Side-chain swaps in a nanobody against a bacterial cupin

The target is a bacterial Cupin 2 domain-containing protein, or possibly one domain of it.

Target sequence: MSNLFADLPPEGAAEEAFATLLTAPGARIERIVSRGQASPPGFWYDQDEDEWVAVLAGAATLRFEDTPAPLNLTAGDHVWIAAHRRHRVEATADPTIWLAVHLARG

Starting nanobody (VHH): QVQLVESGGGLVQAGGSLRLSCAASGSTSNIITMGWYRQAPGKQRELVAAIYSSGSIYYADSVKGRFTLSRDNAKNTVYLQMNSLKPEDTAVYYCNVVTYKIYWGQGTQVTVSS

A model of the two together, with the target as the first chain:
């Protein structure tokens, strides 16, 4: 795909849609499209890689296990998530388009 | 594009109760997070309670067991029931609503006297 805002999954999709845009040694770039999905009860991401993620459109609320205050993101906002920093998605607007860069730890 | 109407603040004796409400109107079709923050004189604004579209409800440790957050989705209204109030709860309470933008109410004063 050549336009990050085009070819979104249909409304009512059960799960977030992930599309790999680039794979290179030590790095992976993907588009994520959320349509109101949130992390299931008790679920926390705990990833081996560092992640830089930006909200291109929409809005989301993230929560980090080590930080009680939520992180609210709207279009243009971005965040760096260090490897193994536990986090979850509490809310996403329909649609929310994310651009994520995953970097392998050296 | 979103208007917030806060009510329910005031003066109350320690041990008393108050109920805050915040009604959201306007472009409300994609509200994903609603909640309350507070700011006491000389302190930073802090999260009191929030309800997320995941269904999760979170409370600051200082209010757990005393405050209850609830939401009426049909009215786009969030309520904060504050029981067993303490002088330390004295602050301006701000409604917070997240859509495609982040909205804050004007604040309502809560004063708890001993």
């Amino acid at each position: 795909m050549s336009n990050l805002f085009a070819d979104l999954p249909p409304e009512g999709a059960a799960e977030e849609a992930f599309a790999t845009l680039l794979t290179a040694p030590g790095a992976r770039i993907e588009r994520i499209v959320s349509r109101g999905q949130a992390s299931p009860p008790g679920f926390w991401y705990d990833q081996d890689e560092d992640e830089w993620v930006a909200v291109l459109a929409g809005a989301a609320t993230l929560r980090f296990e080590d930080t009680p205050a939520p992180l609210n993101l709207t279009a243009g906002d971005h965040v760096w998530i260090a490897a193994h920093r536990r986090h979850r998605v509490e809310a996403t607007a329909d649609p929310t388009i994310w651009l994520a860069v995953h970097l392998a730890r050296g | 594009q979103v208007q917030l109407v806060e009510s329910g603040g005031g003066l109350v004796q320690a041990g008393g109760s108050l109920r805050l409400s915040c009604a959201a109107s306007g472009s409300t079709s994609n509200i994903i997070t609603m909640g309350w923050y507070r700011q006491a004189p000389g302190k930073q604004r802090e999260l009191v309670a929030a309800i997320y579209s995941s269904g999760s409800i979170y409370y600051a440790d200082s209010v757990k067991g005393r405050f209850t957050l609830s939401r009426d989705n049909a009215k786009n209204t969030v309520y904060l029931q504050m029981n067993s109030l303490k002088p330390e709860d004295t602050a301006v309470y701000y409604c917070n609503v997240v859509t495609y933008k982040i909205y804050w109410g004007q604040g309502t004063q809560v004063t708890v006297s001993s």

The site spans target strand residues A59 to T61, R63, N72, T74 and E90 to T92, together with loop residues including G58, P68 to P70, A93 and D94. Numbering is sequential along each chain and follows no antibody scheme. Every structure and effect described here is computed, not measured. Each design is compared with the working design, the best so far, and swaps are discarded unless said to be kept.

Design 1. Y52→K replaces a CDR2 tyrosine that rests on target T61, P70 and E90. Predicted binding worsens sharply. No reliable pose emerges, suggesting that a possible charge pair with target E90 cannot make up for the ring's broad surface.

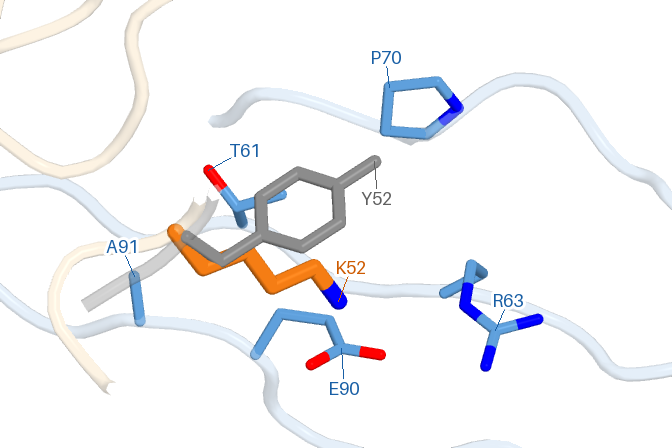
Y52→K (old side chain gray, new orange) laid onto the earlier pose, beside target T61, P70 and E90 (blue). Here and below, any dashes link polar atoms that lie close in one sampled model; a bond that most other predictions lack is treated as absent in the text.

Design 2. Y52→W changes the same ring, while S54→A removes a CDR2 serine that hydrogen-bonds to target E90. In this variant the modelled interaction is greatly weakened. Its placement is uncertain, and either the larger ring or the missing hydroxyl groups could be responsible.

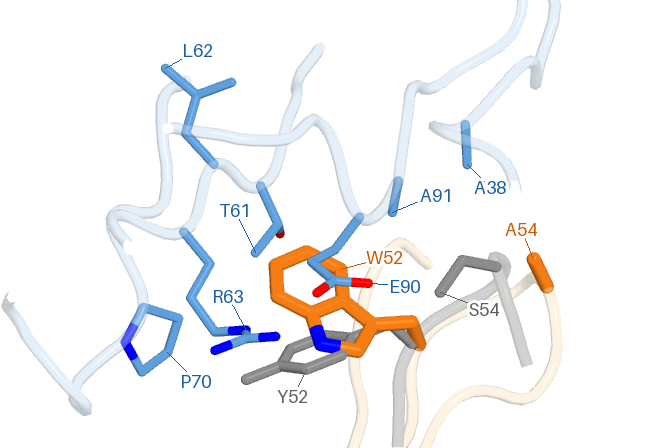
Y52→W and S54→A laid onto the earlier pose, near target T61, P70 and E90.

Design 3. Y100→L and K101→L alter CDR3, where the tyrosine lies on target G58 and A93 and hydrogen-bonds to the target D94 backbone, and the lysine grazes target T74. With both introduced, predicted binding falls steeply. No dependable pose remains. Leucine may cover the tyrosine's patch poorly, although the swaps cannot be separated.

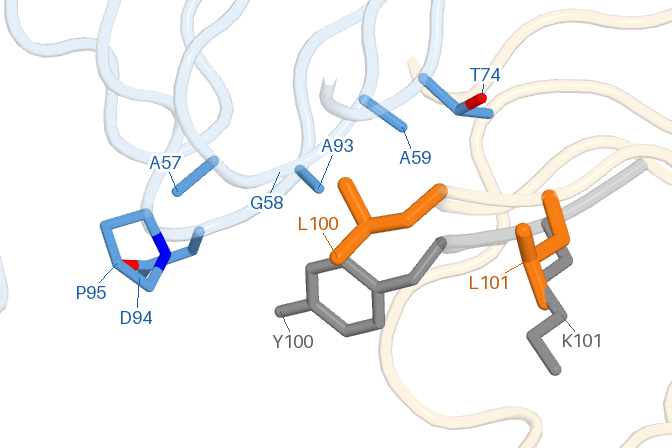
Y100→L and K101→L laid onto the earlier pose, near target G58, T74 and A93.

Design 4. N30→G removes a CDR1 side chain that touches target A93 and hydrogen-bonds to the target D94 backbone, and Y52→F takes the hydroxyl from the ring over target P70. Expected affinity is severely compromised. The binder has no settled position, and the cause could be either missing polar group or a more flexible CDR1.

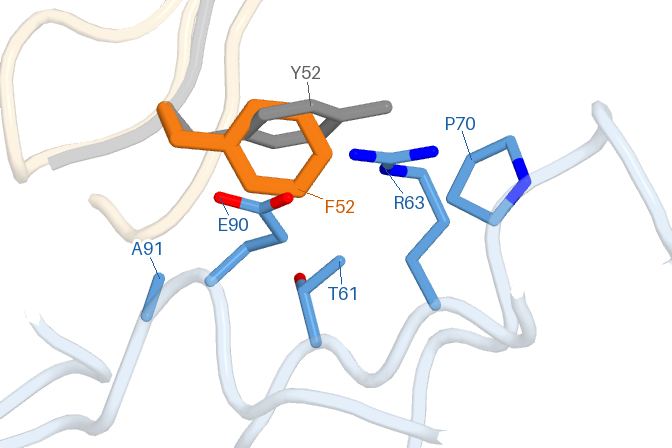
Y52→F laid onto the earlier pose, near target T61, P70 and E90.

Design 5. N30→Q lengthens the amide beside target A93 and D94 by one carbon. Predicted binding improves, and the swap is kept. Glutamine retains the backbone hydrogen bond and now lies against target D94 instead of A93, so the extra reach probably suits this loop.

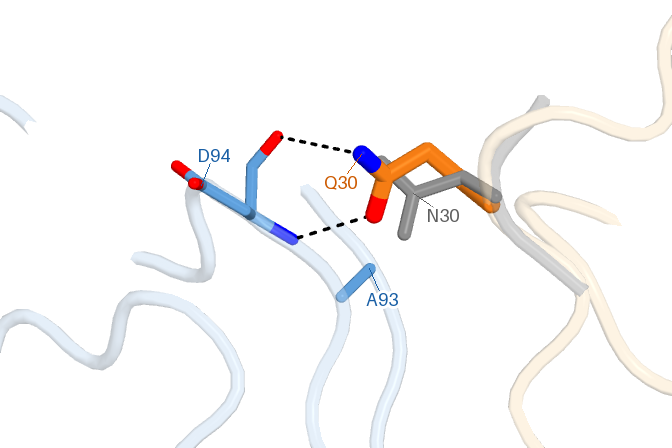
N30→Q beside target A93 and D94.

Design 6. S54→N replaces the serine that bonds to both the side chain and backbone of target E90. The computed interaction is weakened. Asparagine only brushes target A38, R88 and E90, apparently giving up the serine's bonds without gaining useful packing.

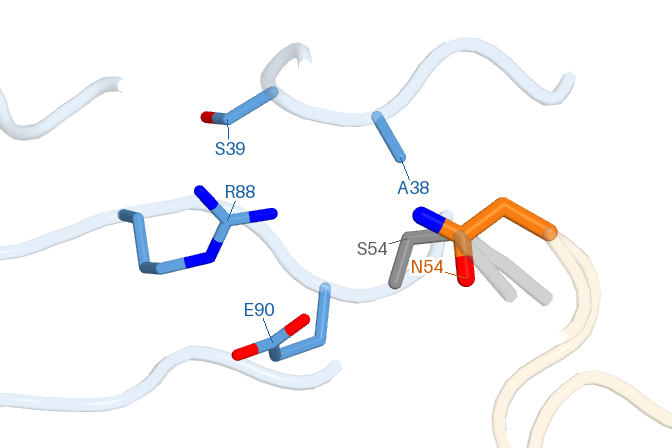
S54→N near target A38, R88 and E90.

Design 7. Y100→F removes the hydroxyl from the ring by target G58, A93 and D94, while K101→E reverses the charge near target T74. When these enter the working design, predicted binding improves, and both are kept. Phenylalanine still covers target G58 and A93 without the bond to D94, and glutamate only skims target T74. That bond appears dispensable, but neither swap can be credited alone.

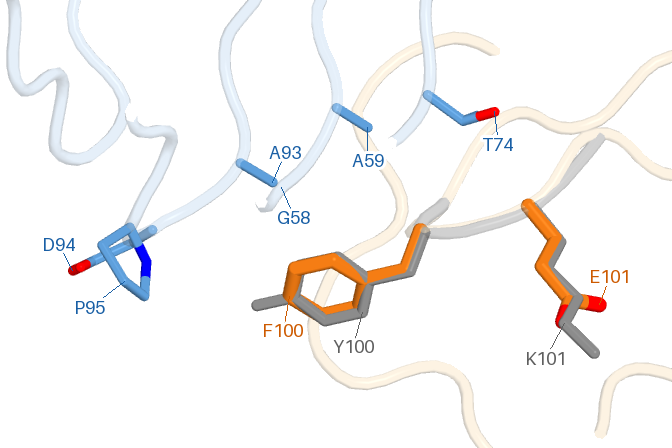
Y100→F and K101→E near target G58, T74, A93 and D94.

Design 8. S54→L puts a hydrophobic side chain in place of the serine bonded to target E90. Expected affinity is essentially unaltered, and serine stays. Leucine settles on target A38 and binder Y58 reaches target R63, while binder Y52 leaves target P70. The new packing may offset the lost contacts.

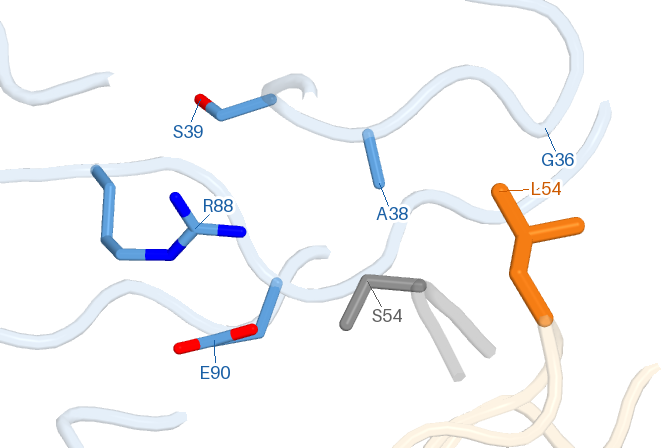
S54→L near target A38 and E90.

Design 9. I32→N changes a CDR1 residue nestled among target A59, A60, A91, T92 and A93. Predicted binding is far worse. No credible pose is found, probably because this alanine-rich patch suits a hydrocarbon and offers little to repay stripping water from an amide.

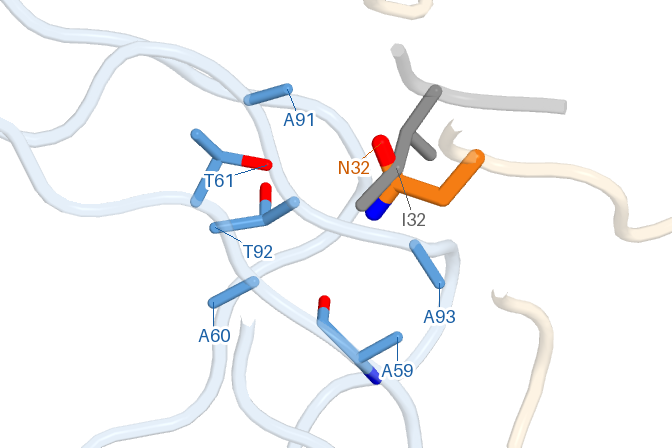
I32→N among target A59, A60 and A91 to A93.

Design 10. T33→F replaces the CDR1 threonine that hydrogen-bonds to target T61. In this variant the modelled interaction is much weaker. The complex cannot be placed with confidence. Phenylalanine cannot supply that bond and is probably too large for the space.

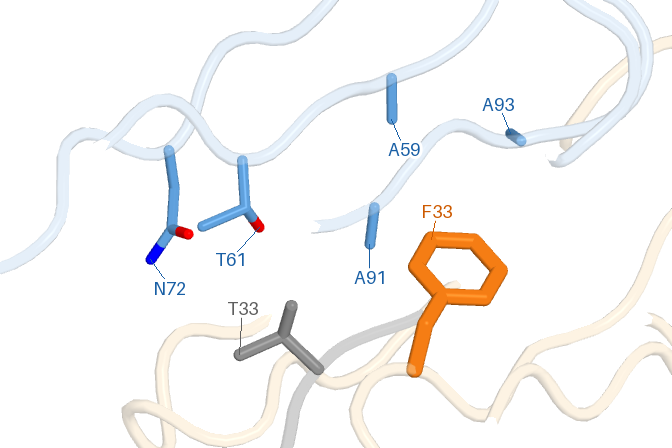
T33→F near target T61 and N72.

Design 11. I102→N changes a CDR3 residue lying against target N72 and T74. With it in the working design, predicted binding drops sharply. Asparagine hardly reaches either residue, suggesting that even these polar neighbours are better served by a branched hydrocarbon covering them.

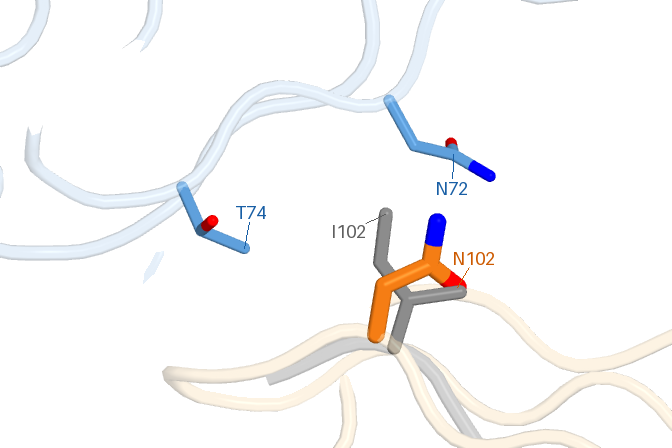
I102→N beside target N72 and T74.

Design 12. T33→N and I102→H together alter the partner of target T61 and the residue covering target N72 and T74. Expected affinity is badly compromised. Asparagine keeps the bond to target T61, but histidine only grazes target N72. Binder Q30, I32 and V98 lose some packing while binder Y58 and F100 gain some, which suggests a shifted, poorer fit.

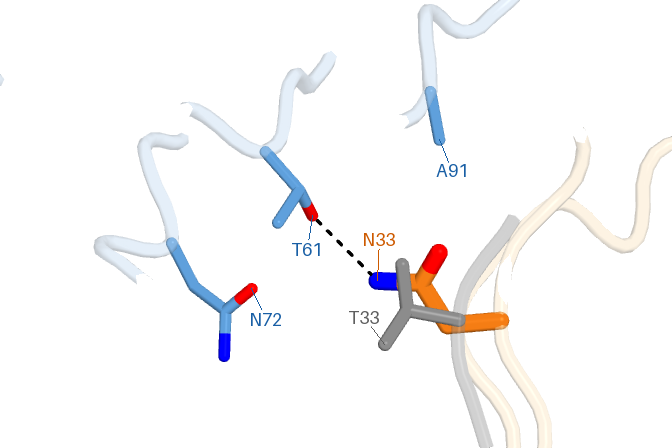
T33→N near target T61, N72 and A91.

Design 13. T33→N alone replaces the threonine bonded to target T61. Predicted binding worsens. Asparagine bonds to target T61 and N72, and binder Y58 meets target A69, but binder V98 and I102 lose their packing on target N72. The added bond apparently does not repay that loss. The steeper fall in design 12 implies that I102→H does further harm.

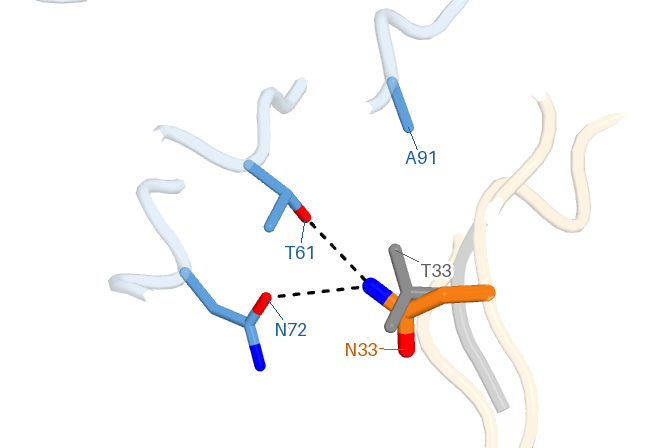
T33→N on its own, with target T61, N72 and A91.

Design 14. T33→R replaces the same partner of target T61, and E101→G removes the side chain skimming target T74. The computed interaction is greatly weakened, with no trustworthy pose. Crowding by arginine would fit the other swaps at binder position 33, but glycine may also loosen CDR3.

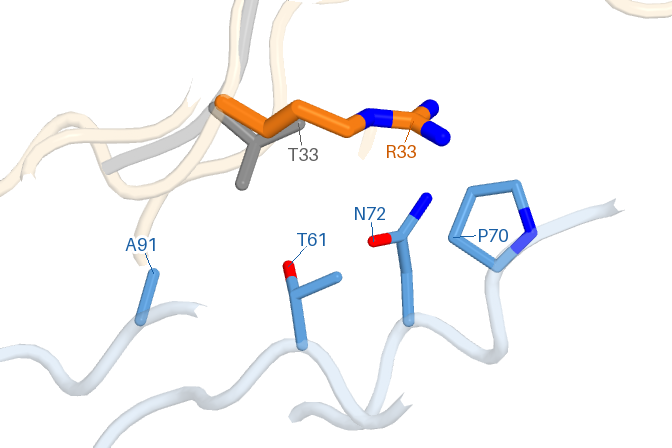
T33→R laid onto the earlier pose, near target T61 and N72.

Design 15. S54→Y exchanges the serine at target E90 for a large ring. Once it is introduced, predicted binding is far weaker. Tyrosine lies along target G36, Q37 and A38 and bonds to the G36 backbone, while binder Y52 leaves target P70. Leucine gave up the same E90 and P70 contacts without penalty, so those losses alone do not explain the result.

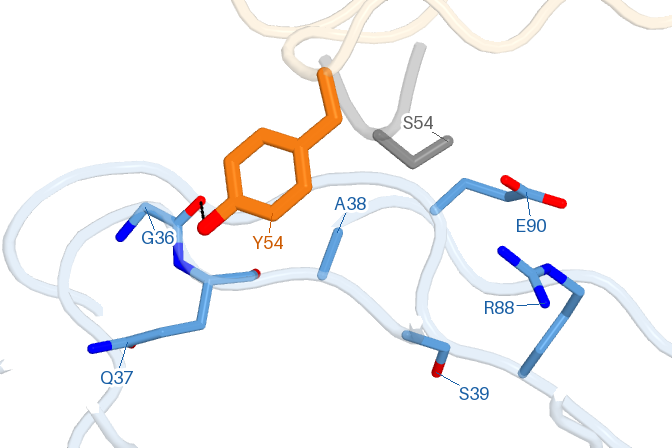
S54→Y near target G36, Q37, A38 and E90.

Design 16. Y58→T shortens a CDR2 residue that rests on target P68. Expected affinity improves, and the swap is kept. Threonine lies against target R63 and hydrogen-bonds to it, and binder framework residue L47 gains contact with target A69. The smaller side chain may let this edge sit closer while giving the arginine a polar partner.

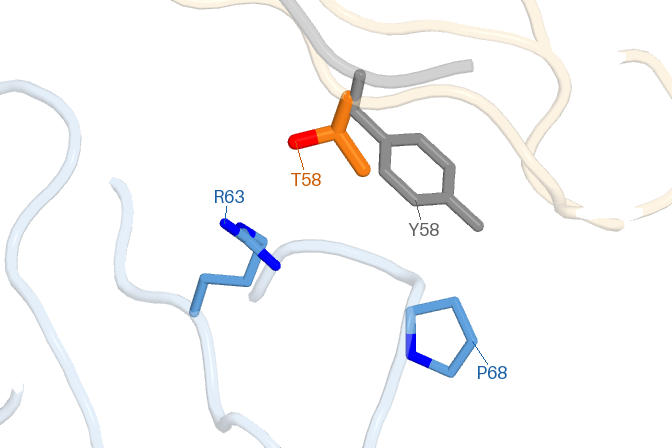
Y58→T near target R63 and P68.

Design 17. E101→R reverses the charge of the residue just touching target T74. Predicted binding worsens sharply, and no reliable pose survives. So slight a contact does not explain this. Charge may contribute, although earlier designs hold a pose with lysine here.

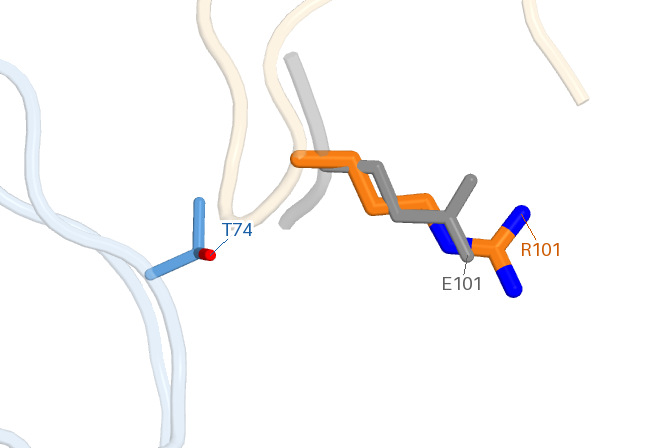
E101→R laid onto the earlier pose, beside target T74.

Design 18. Q30→S shortens the residue bonded to the target D94 backbone, and T58→Y restores tyrosine in place of the threonine bonded to target R63. In this variant the modelled interaction is much weaker. Serine makes no lasting contact, while tyrosine returns to target P68 and bonds to its backbone. Both earlier polar contacts disappear, and each loss plausibly contributes.

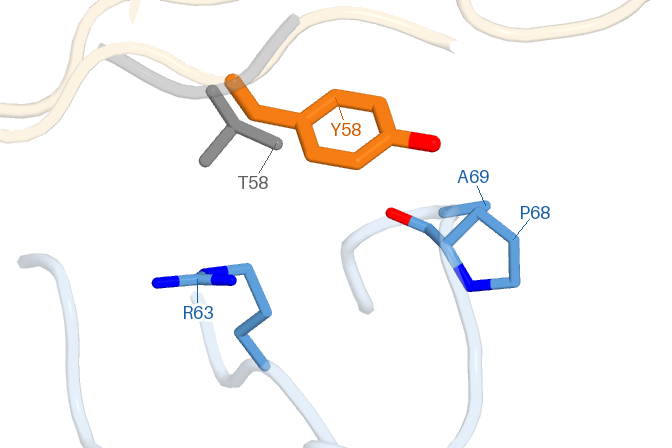
T58→Y near target R63, P68 and A69.

The best overall is design 16, which carries N30→Q, Y58→T, Y100→F and K101→E. Its interface is modelled with confidence, and it is predicted to bind far better than the starting nanobody.

Final sequence: QVQLVESGGGLVQAGGSLRLSCAASGSTSQIITMGWYRQAPGKQRELVAAIYSSGSITYADSVKGRFTLSRDNAKNTVYLQMNSLKPEDTAVYYCNVVTFEIYWGQGTQVTVSS

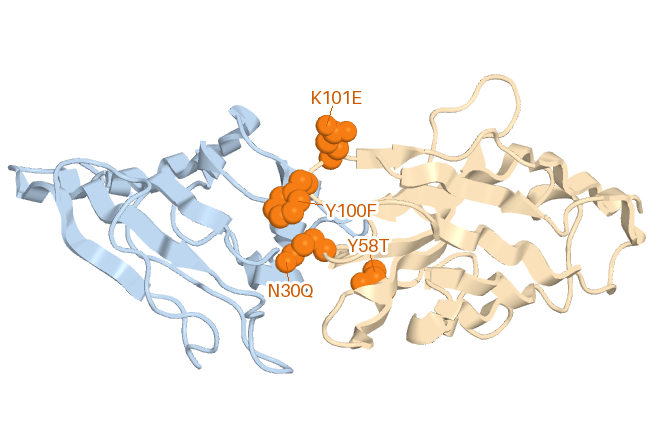
The final complex, with the target pale blue, the binder pale orange and side chains that differ from the start as orange spheres.

For this target, the predictions favor nonpolar cover of the strands and neighbouring loops. Binder I32 supplies a branched hydrocarbon for the alanine-rich patch, and binder V98 and I102 do so over target N72 and T74. Binder Y52 spans target T61, P70 and E90, and no design that replaces it holds a pose. Binder L47 rests on target A69 and P70, and a ring at binder position 100 covers target G58 and A93.

The favored polar contacts come from side chains of suitable length: glutamine at binder position 30 for the target D94 backbone, and threonines at binder positions 33 and 58 for target T61 and R63. Binder position 54 accepts serine or leucine, and the serine's bonds to target E90 are not among the final model's contacts. Glutamate at binder position 101 is preferred to arginine, for unclear reasons. The predictions argue against polar replacements at binder positions 32 and 102, larger residues at 33, asparagine or tyrosine at 54, and hydrogen bonds gained at the cost of existing packing.